# Mutating a nanobody against ribosomal protein uS10

The target is the eukaryotic small ribosomal subunit protein uS10.

Target sequence: MDKPQKTSTEEAPVHRIRITLTSKNVKSLEKVCGDLIKSAKDKKLKVKGPVRLPTKVLRITTRKTPCGEGSKTWDRFQMRIHKRLIDLHSSSEVVKQITSIPIEPGVEVEVTIADAS

Starting nanobody, numbered sequentially like the target: QVQLVESGGGLVQAGGSLRLSCAASGRTSSIRTMGWFRQAPGKEREIVGAINWRRGSTYYADSVRGRVTISRDYAQNTVYLQMNSLKPEDTAVYYCAASHFYLPNLAYIGEFVHYWGQGTQVTVSS

Modelled complex:
């Protein structure tokens, strides 16, 4: 009767996967984003992003010698925390493949699965 | 490259306790999530629990909830699985797992494991 009854359902549910990348080093962040997007496109995944999120600027002002020695010098440490968002539609098995690439040090990768199919 | 080595497995009587260790070596600074899995004979590998490396938040599967605790030791790059009130059903090979990713929902660590350990046998006799 019908040969192609079930076209899905086997074992490959497609998830919305959100990858949030953060780093103090914008070069490393862009490299990781590019590698992930390239891997996703090579596998013909539906990819959105990268979306640039606002850069956080953290300023840490401290005294070098709280015990009163040396000049009253502010050690001003300013960090810029860069953030990118990438959305994928993929099965978990394919996501494992694209996330197998080495991640550069200093890039934090957060992954969430939205199971709203 | 990260290598994970489990230890602490063995034979224990029902009702007993056992503590497993997983020591990570290599490029361990990239690890963000660690977890424990087990595989009983003839069954699929299943999650036991997971821990967020920096924050220490944990997740436990329903089959072991209340009987296990996962903790970590930063100085030794080691994660522990304390198992109490062991049952014959807990007999399995236990695997350590690690991921480079922060996972807000730790139950999904199995989808994102980058490194697996070799496994350690736990046998619970009646």
């Amino acid at each position: 009767m019908d040969k192609p009854q079930k076209t899905s359902t086997e074992e490959a549910p497609v998830h919305r996967i959100r990858i949030t990348l953060t780093s103090k080093n914008v070069k490393s962040l862009e490299k990781v984003c590019g590698d992930l997007i390239k891997s996703a496109k090579d596998k013909k995944l539906k990819v959105k992003g990268p979306v640039r999120l606002p850069t956080k600027v953290l300023r840490i002002t401290t005294r070098k010698t709280p015990c009163g020695e040396g000049s009253k010098t502010w050690d001003r440490f300013q960090m810029r925390i860069h953030k990118r968002l990438i959305d994928l539609h993929s099965s978990s098995e394919v996501v494992k493949q694209i996330t197998s690439i080495p991640i550069e040090p200093g890039v934090e990768v957060e992954v969430t699965i939205a199971d709203a199919s | 490259q990260v290598q994970l080595v489990e230890s602490g497995g063995g034979l224990v009587q029902a009702g007993g306790s056992l503590r497993l260790s997983c020591a990570a070596s290599g490029r361990t600074s990239s690890i963000r999530t660690m977890g424990w899995f087990r595989q009983a004979p003839g069954k699929e590998r299943e999650i036991v629990g997971a821990i967020n490396w920096r924050r220490g938040s944990t997740y436990y599967a329903d089959s072991v909830r209340g009987r296990v605790t996962i903790s970590r030791d930063y100085a030794q790059n080691t994660v522990y699985l304390q198992m109490n009130s062991l049952k014959p059903e807990d007999t399995a090979v236990y695997y350590c797992a690690a991921s480079h990713f922060y996972l807000p929902n730790l139950a999904y660590i199995g989808e994102f494991v980058h490194y697996w350990g070799q496994g350690t046998q736990v046998t619970v006799s009646s």

All structures here are modeled, and the effects on binding are predictions that no experiment has tested.

Mutant 1. Arg54→Asn + Pro104→Lys + His114→Ala is predicted to bind more weakly than the starting nanobody. Asn54 gives up a CDR2 salt bridge to target Glu108, and Ala114 loses a CDR3 hydrogen bond to the backbone of target Thr99. Lys104 trades proline's packing against target Glu110 and Thr112 for a backbone hydrogen bond to target Val111, while binder Arg55 gains a salt bridge to target Glu110. The losses apparently outweigh the gains, and the starting design remains the current lead.

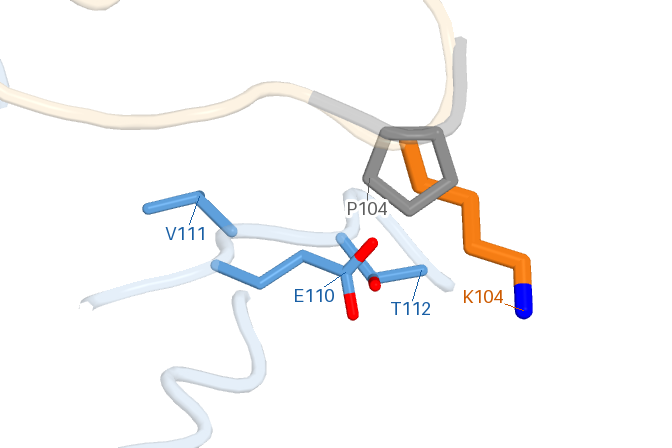
Pro104→Lys beside target Glu110, Val111 and Thr112, with the old side chain gray, the new one orange and target residues blue. These views use one predicted model apiece and draw its polar contacts as dashes; the text counts only contacts that most of the models share.

Mutant 2. Arg54→Ser + Phe101→Asp + Glu111→Asn is predicted to weaken binding greatly. In the current lead, Arg54 pairs with target Glu108, Glu111 hydrogen-bonds to target Ser92, and Phe101 in CDR3 rests on target Thr99, Val109 and Val111. The mutant cannot be placed reliably, so its contacts are unknown. A carboxylate would probably suit that largely nonpolar patch poorly, though any of the three mutations may contribute.

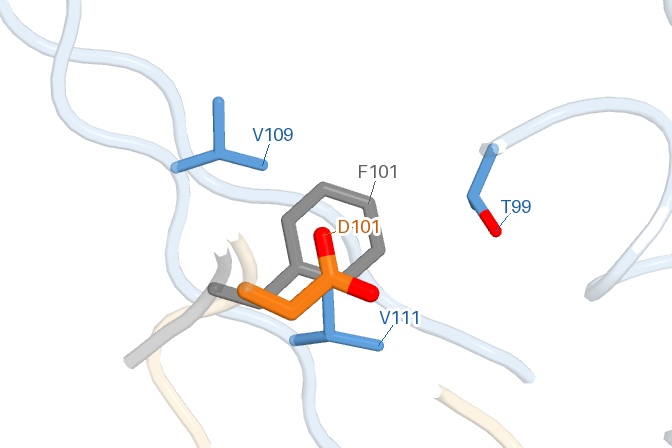
Phe101→Asp, overlaid on the current lead's pose, with target Thr99, Val109 and Val111.

Mutant 3. With Glu111→His in CDR3, predicted binding is essentially unchanged. Histidine keeps both the hydrogen bond and the packing with Ser92 on the target's helix, and also reaches target Ile113. A negative charge therefore seems unnecessary here, but the added contact brings no clear benefit, and the current lead keeps its glutamate.

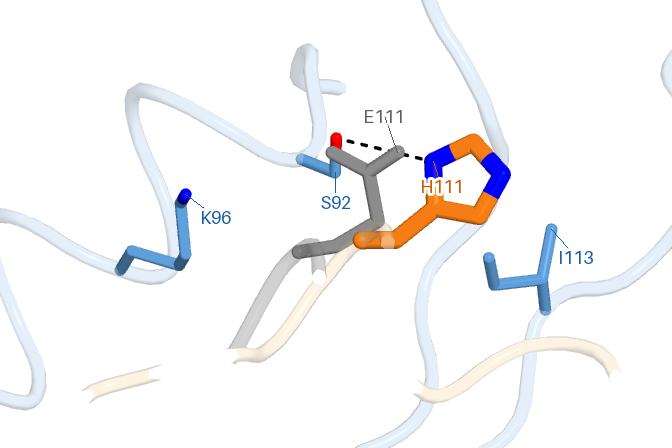
Glu111→His with target Ser92, Lys96 and Ile113.

Mutant 4. Phe101→Gln is predicted to bind far worse. The aromatic ring bridges the target's helix at Thr99 and its strand at Val109 and Val111, whereas glutamine yields no dependable model of the complex. This single mutation isolates the importance of position 101, and suggests that even an uncharged polar side chain is a poor substitute for hydrophobic bulk.

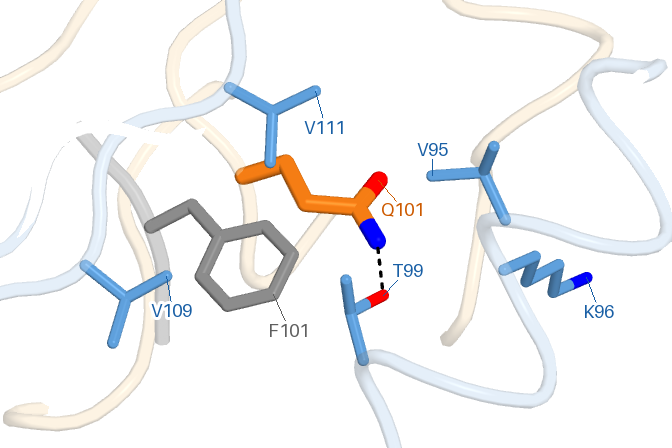
Phe101→Gln among target Val95, Lys96, Thr99, Val109 and Val111.

Mutant 5. Tyr102→Arg is predicted to strengthen binding. This CDR3 tyrosine makes backbone hydrogen bonds with target Val109 and Val111 and lies against target Glu110. Arginine preserves all of that and adds salt bridges to target Glu108 and Glu110. Alternate side chains on a strand point the same way, so these glutamates offer an acidic face that plausibly suits a long, positive side chain. This mutant becomes the current lead.

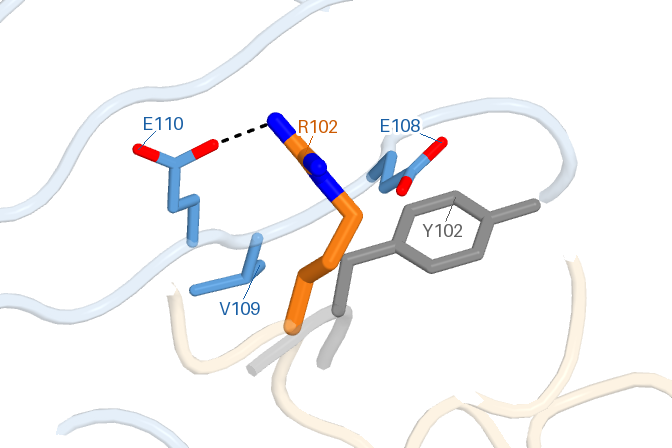
Tyr102→Arg alongside target Glu108, Val109 and Glu110.

Mutant 6. Adding Val113→Asp in CDR3 gives a nanobody predicted to bind more weakly. The valine's backbone hydrogen bond to target Lys96 is replaced by a salt bridge to the same lysine. The contacts alone do not explain the decline, although a charge pair may fail to repay the cost of shedding water. Valine stays.

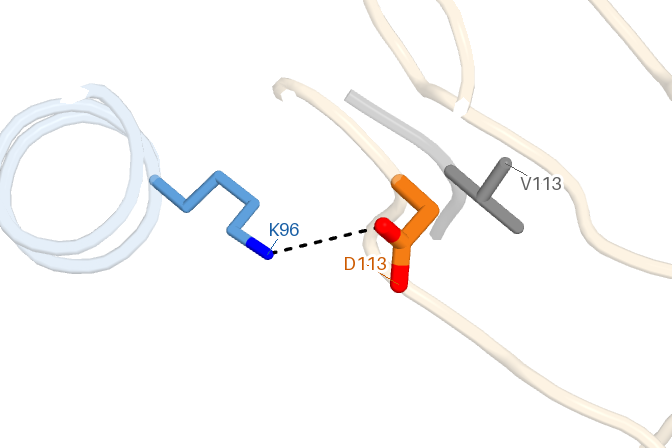
Val113→Asp next to target Lys96.

Mutant 7. Ala107→Ser is predicted to bind about as well as the current lead. Neither side chain at this CDR3 position keeps a lasting contact with the target, so the added hydroxyl presumably has little to act on. The mutation is not carried forward.

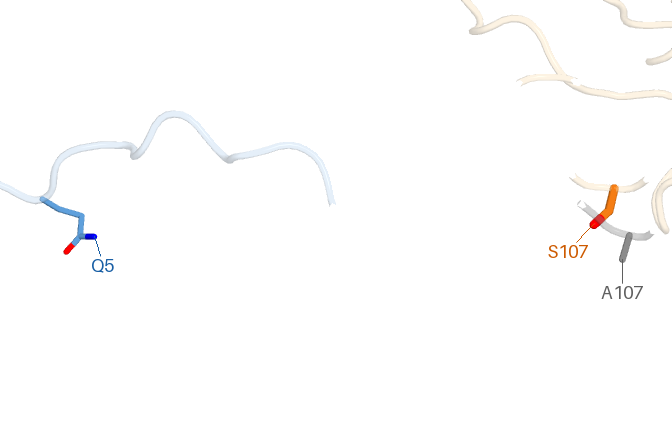
Ala107→Ser with target Gln5.

Mutant 8. Together, Glu111→Leu + Phe112→Thr + Val113→Leu are predicted to weaken binding sharply. Leu111 loses hydrogen bonding to target Ser92, although it lies against target Ser92 and Ile113 and makes a backbone hydrogen bond to target Thr99. Where Phe112 covers target Ser92, Val111 and Ile113, the smaller threonine reaches only the valine. Leu113 lets go of target Lys96, and binder Leu103 loses contact with target Val111. Removing the ring is a plausible cause, but it is not tested alone.

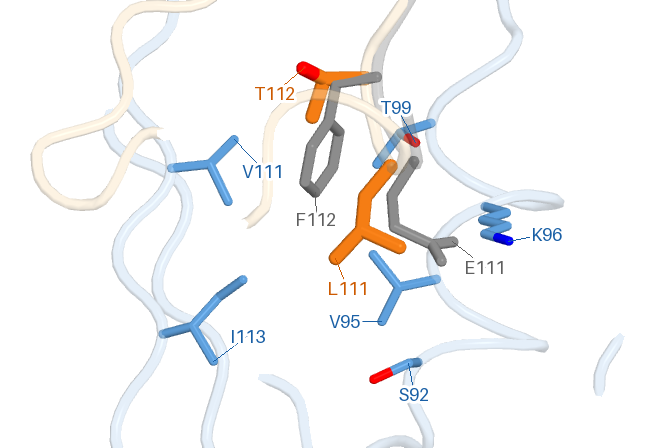
Glu111→Leu + Phe112→Thr, with the earlier binder overlaid on the new pose, near target Ser92, Thr99, Val111 and Ile113.

Mutant 9. The Pro104→Phe mutant is predicted to bind worse. Both residues lean on target Glu110, but with phenylalanine the nanobody shifts. Binder Tyr108 and Glu111 now reach target His15, and that glutamate gains a backbone hydrogen bond to target Lys96 while losing a hydrogen bond to target Ser92. Binder Phe101 also slips off target Val109. The compact, rigid proline may help hold CDR3 in a favorable shape, and it is retained.

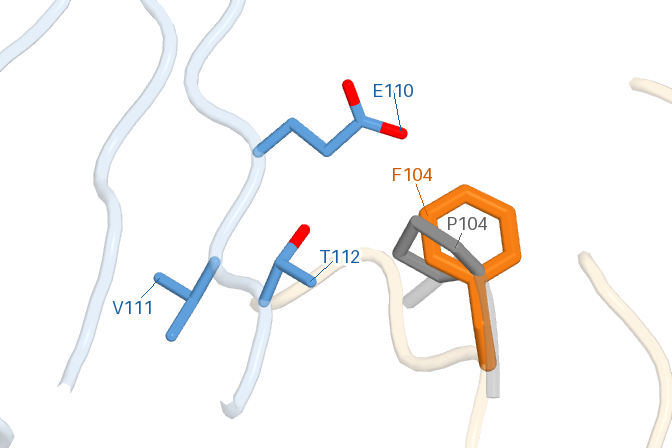
Pro104→Phe beside target Glu110, Val111 and Thr112.

Mutant 10. Phe101→Asp + Phe112→Thr + Val113→Asp is predicted to bind much more weakly. It removes both rings that meet at target Val111 and repeats the substitution of mutant 6 beside target Lys96. No trustworthy bound arrangement emerges. The result fits a need for hydrophobic packing, without showing how much each mutation costs.

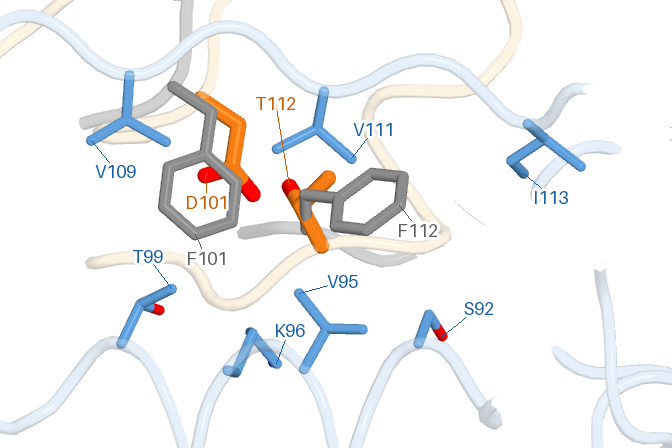
Phe101→Asp + Phe112→Thr, overlaid on the current lead's pose, with target Val95, Thr99, Val109, Val111 and Ile113.

Mutant 11. Ser30→Ile + His100→Gly + Glu111→Ser is predicted to bind more tightly. In CDR1, Ser30 has no lasting partner, whereas isoleucine settles against Ile103 in a target loop, which binder His114 now contacts too. Like the histidine it replaces, Gly100 only grazes the target. Ser111 gives up hydrogen bonding to target Ser92 and merely brushes the helix. New hydrophobic contact at target Ile103 may explain the gain, though the three effects cannot be separated. All three mutations join Arg102 in the current lead.

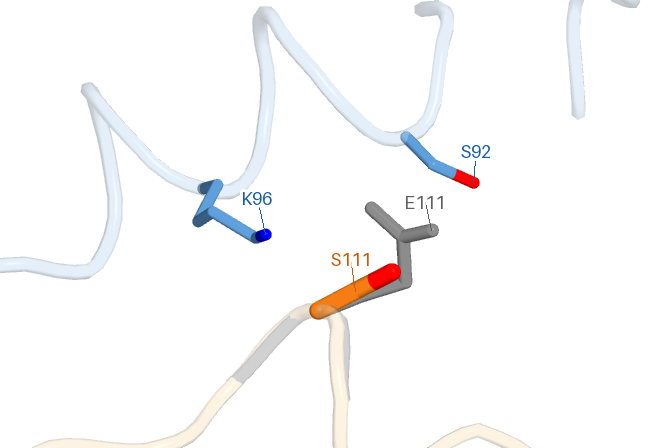
Glu111→Ser, with the earlier binder overlaid on the new pose, near target Ser92 and Lys96.

Mutant 12. For Phe101→Thr + Phe112→Thr + His114→Met, the prediction is far weaker binding. In the current lead, the two rings together cover target Val95, Thr99, Val109, Val111 and Ile113, while His114 engages target Ile103 and the backbone of target Thr99. The mutant's position is too uncertain to assign contacts. Threonines are probably too small and polar to cover this surface, and methionine lacks histidine's hydrogen-bond donor.

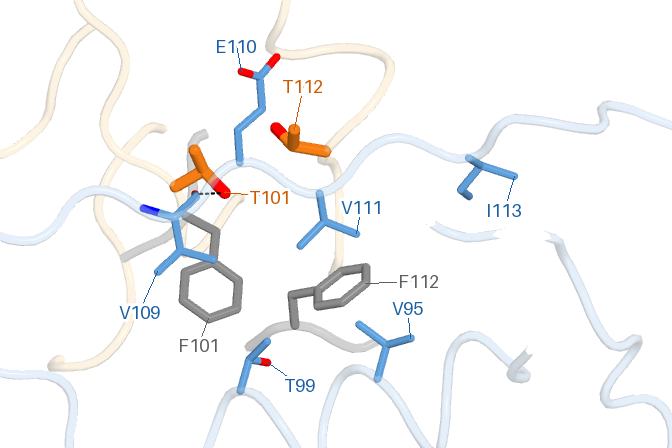
Phe101→Thr + Phe112→Thr with target Val95, Thr99, Val109, Val111 and Ile113.

Mutant 13. With Ser111→Thr, the nanobody is predicted to bind better. Serine only skims the target's helix, but threonine fits against target Ser92 and Lys96. Elsewhere, binder Arg32 gains packing against target Glu108. The extra methyl group probably improves the fit while leaving a hydroxyl for these polar surroundings. Thr111 enters the current lead.

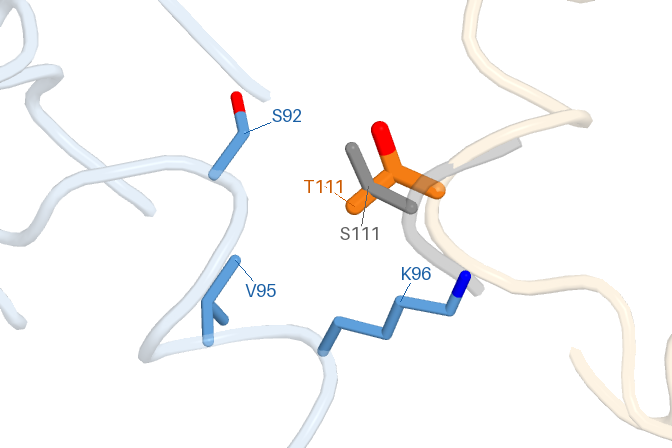
Ser111→Thr beside target Ser92, Val95 and Lys96.

Mutant 14. Arg102→Phe is predicted to weaken binding severely. Phenylalanine keeps the backbone hydrogen bonds to target Val109 and Val111 and still lies against target Glu110, but the salt bridges to target Glu108 and Glu110 disappear. Binder Ile30 also parts from target Ile103. Read with mutant 5, this suggests that positive charge is what sets arginine above either aromatic residue here.

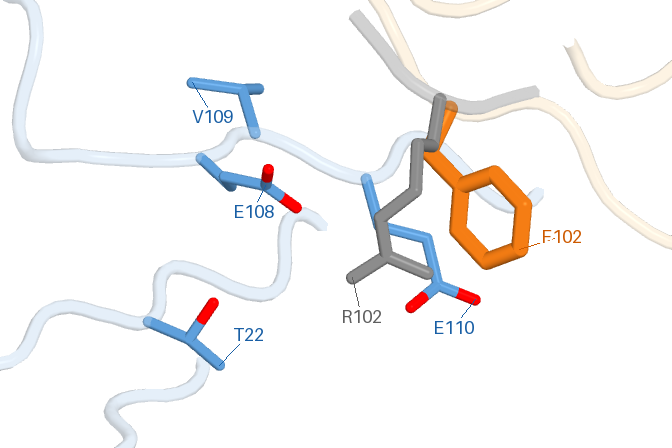
Arg102→Phe with target Thr22, Glu108, Val109 and Glu110.

Mutant 15. Ile30→Ser + Phe101→Leu + Thr111→Asp is predicted to bind worse than the current lead. Positions 30 and 101 both lose contact with target Ile103, although leucine still covers target Thr99, Val109 and Val111. Asp111 stays against target Ser92 but leaves target Lys96. The nanobody shifts: Arg102 loses its salt bridge to target Glu108, Phe112 trades target Thr99 for Ser92, and His114 bonds to the side chain of target Thr99 instead of its backbone. Leucine seems to preserve part of the ring's role, but no single mutation can be blamed for the decline.

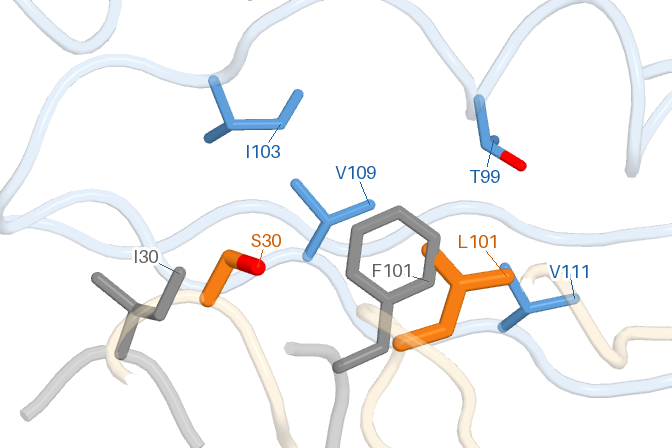
Phe101→Leu + Ile30→Ser with target Thr99, Ile103, Val109 and Val111.

The best design overall is mutant 13, which carries Ser30→Ile + His100→Gly + Tyr102→Arg + Glu111→Thr and is predicted to bind far more tightly than the starting nanobody.

Final sequence: QVQLVESGGGLVQAGGSLRLSCAASGRTSIIRTMGWFRQAPGKEREIVGAINWRRGSTYYADSVRGRVTISRDYAQNTVYLQMNSLKPEDTAVYYCAASGFRLPNLAYIGTFVHYWGQGTQVTVSS

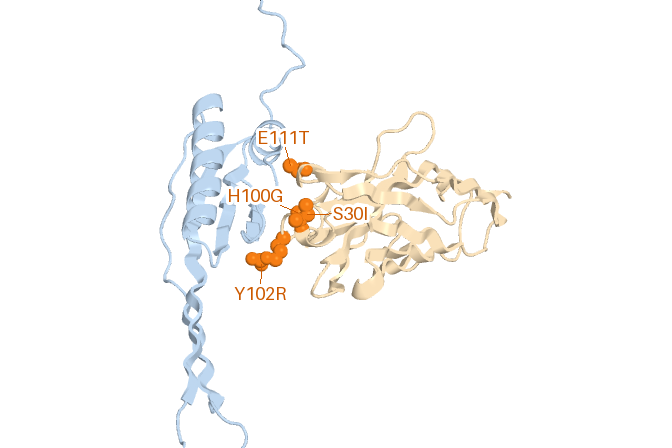
The final complex, with the target pale blue, the binder pale orange and side chains that differ from the start as orange spheres.

Against this target, the predictions favor a CDR3 that pairs its backbone with the target strand at Val109 and Val111 and sets large hydrophobic side chains between that strand and the helix. Binder Phe101 has the clearest support, while Phe112 is implicated by its contacts and by combined mutations. Target Glu108 and Glu110 favor positive partners, notably binder Arg102, with binder Arg32 and Arg54 also pairing with target Glu108.

Around this core, the models prefer threonine at binder position 111, proline at 104 and valine at 113. They also appear to reward covering target Ile103 with binder Ile30 and His114, though neither these residues nor Gly100 are tested alone. The changes they disfavor are polar replacements for the two phenylalanines, loss of the positive charge at 102, a bulky ring at 104 and aspartate at 113.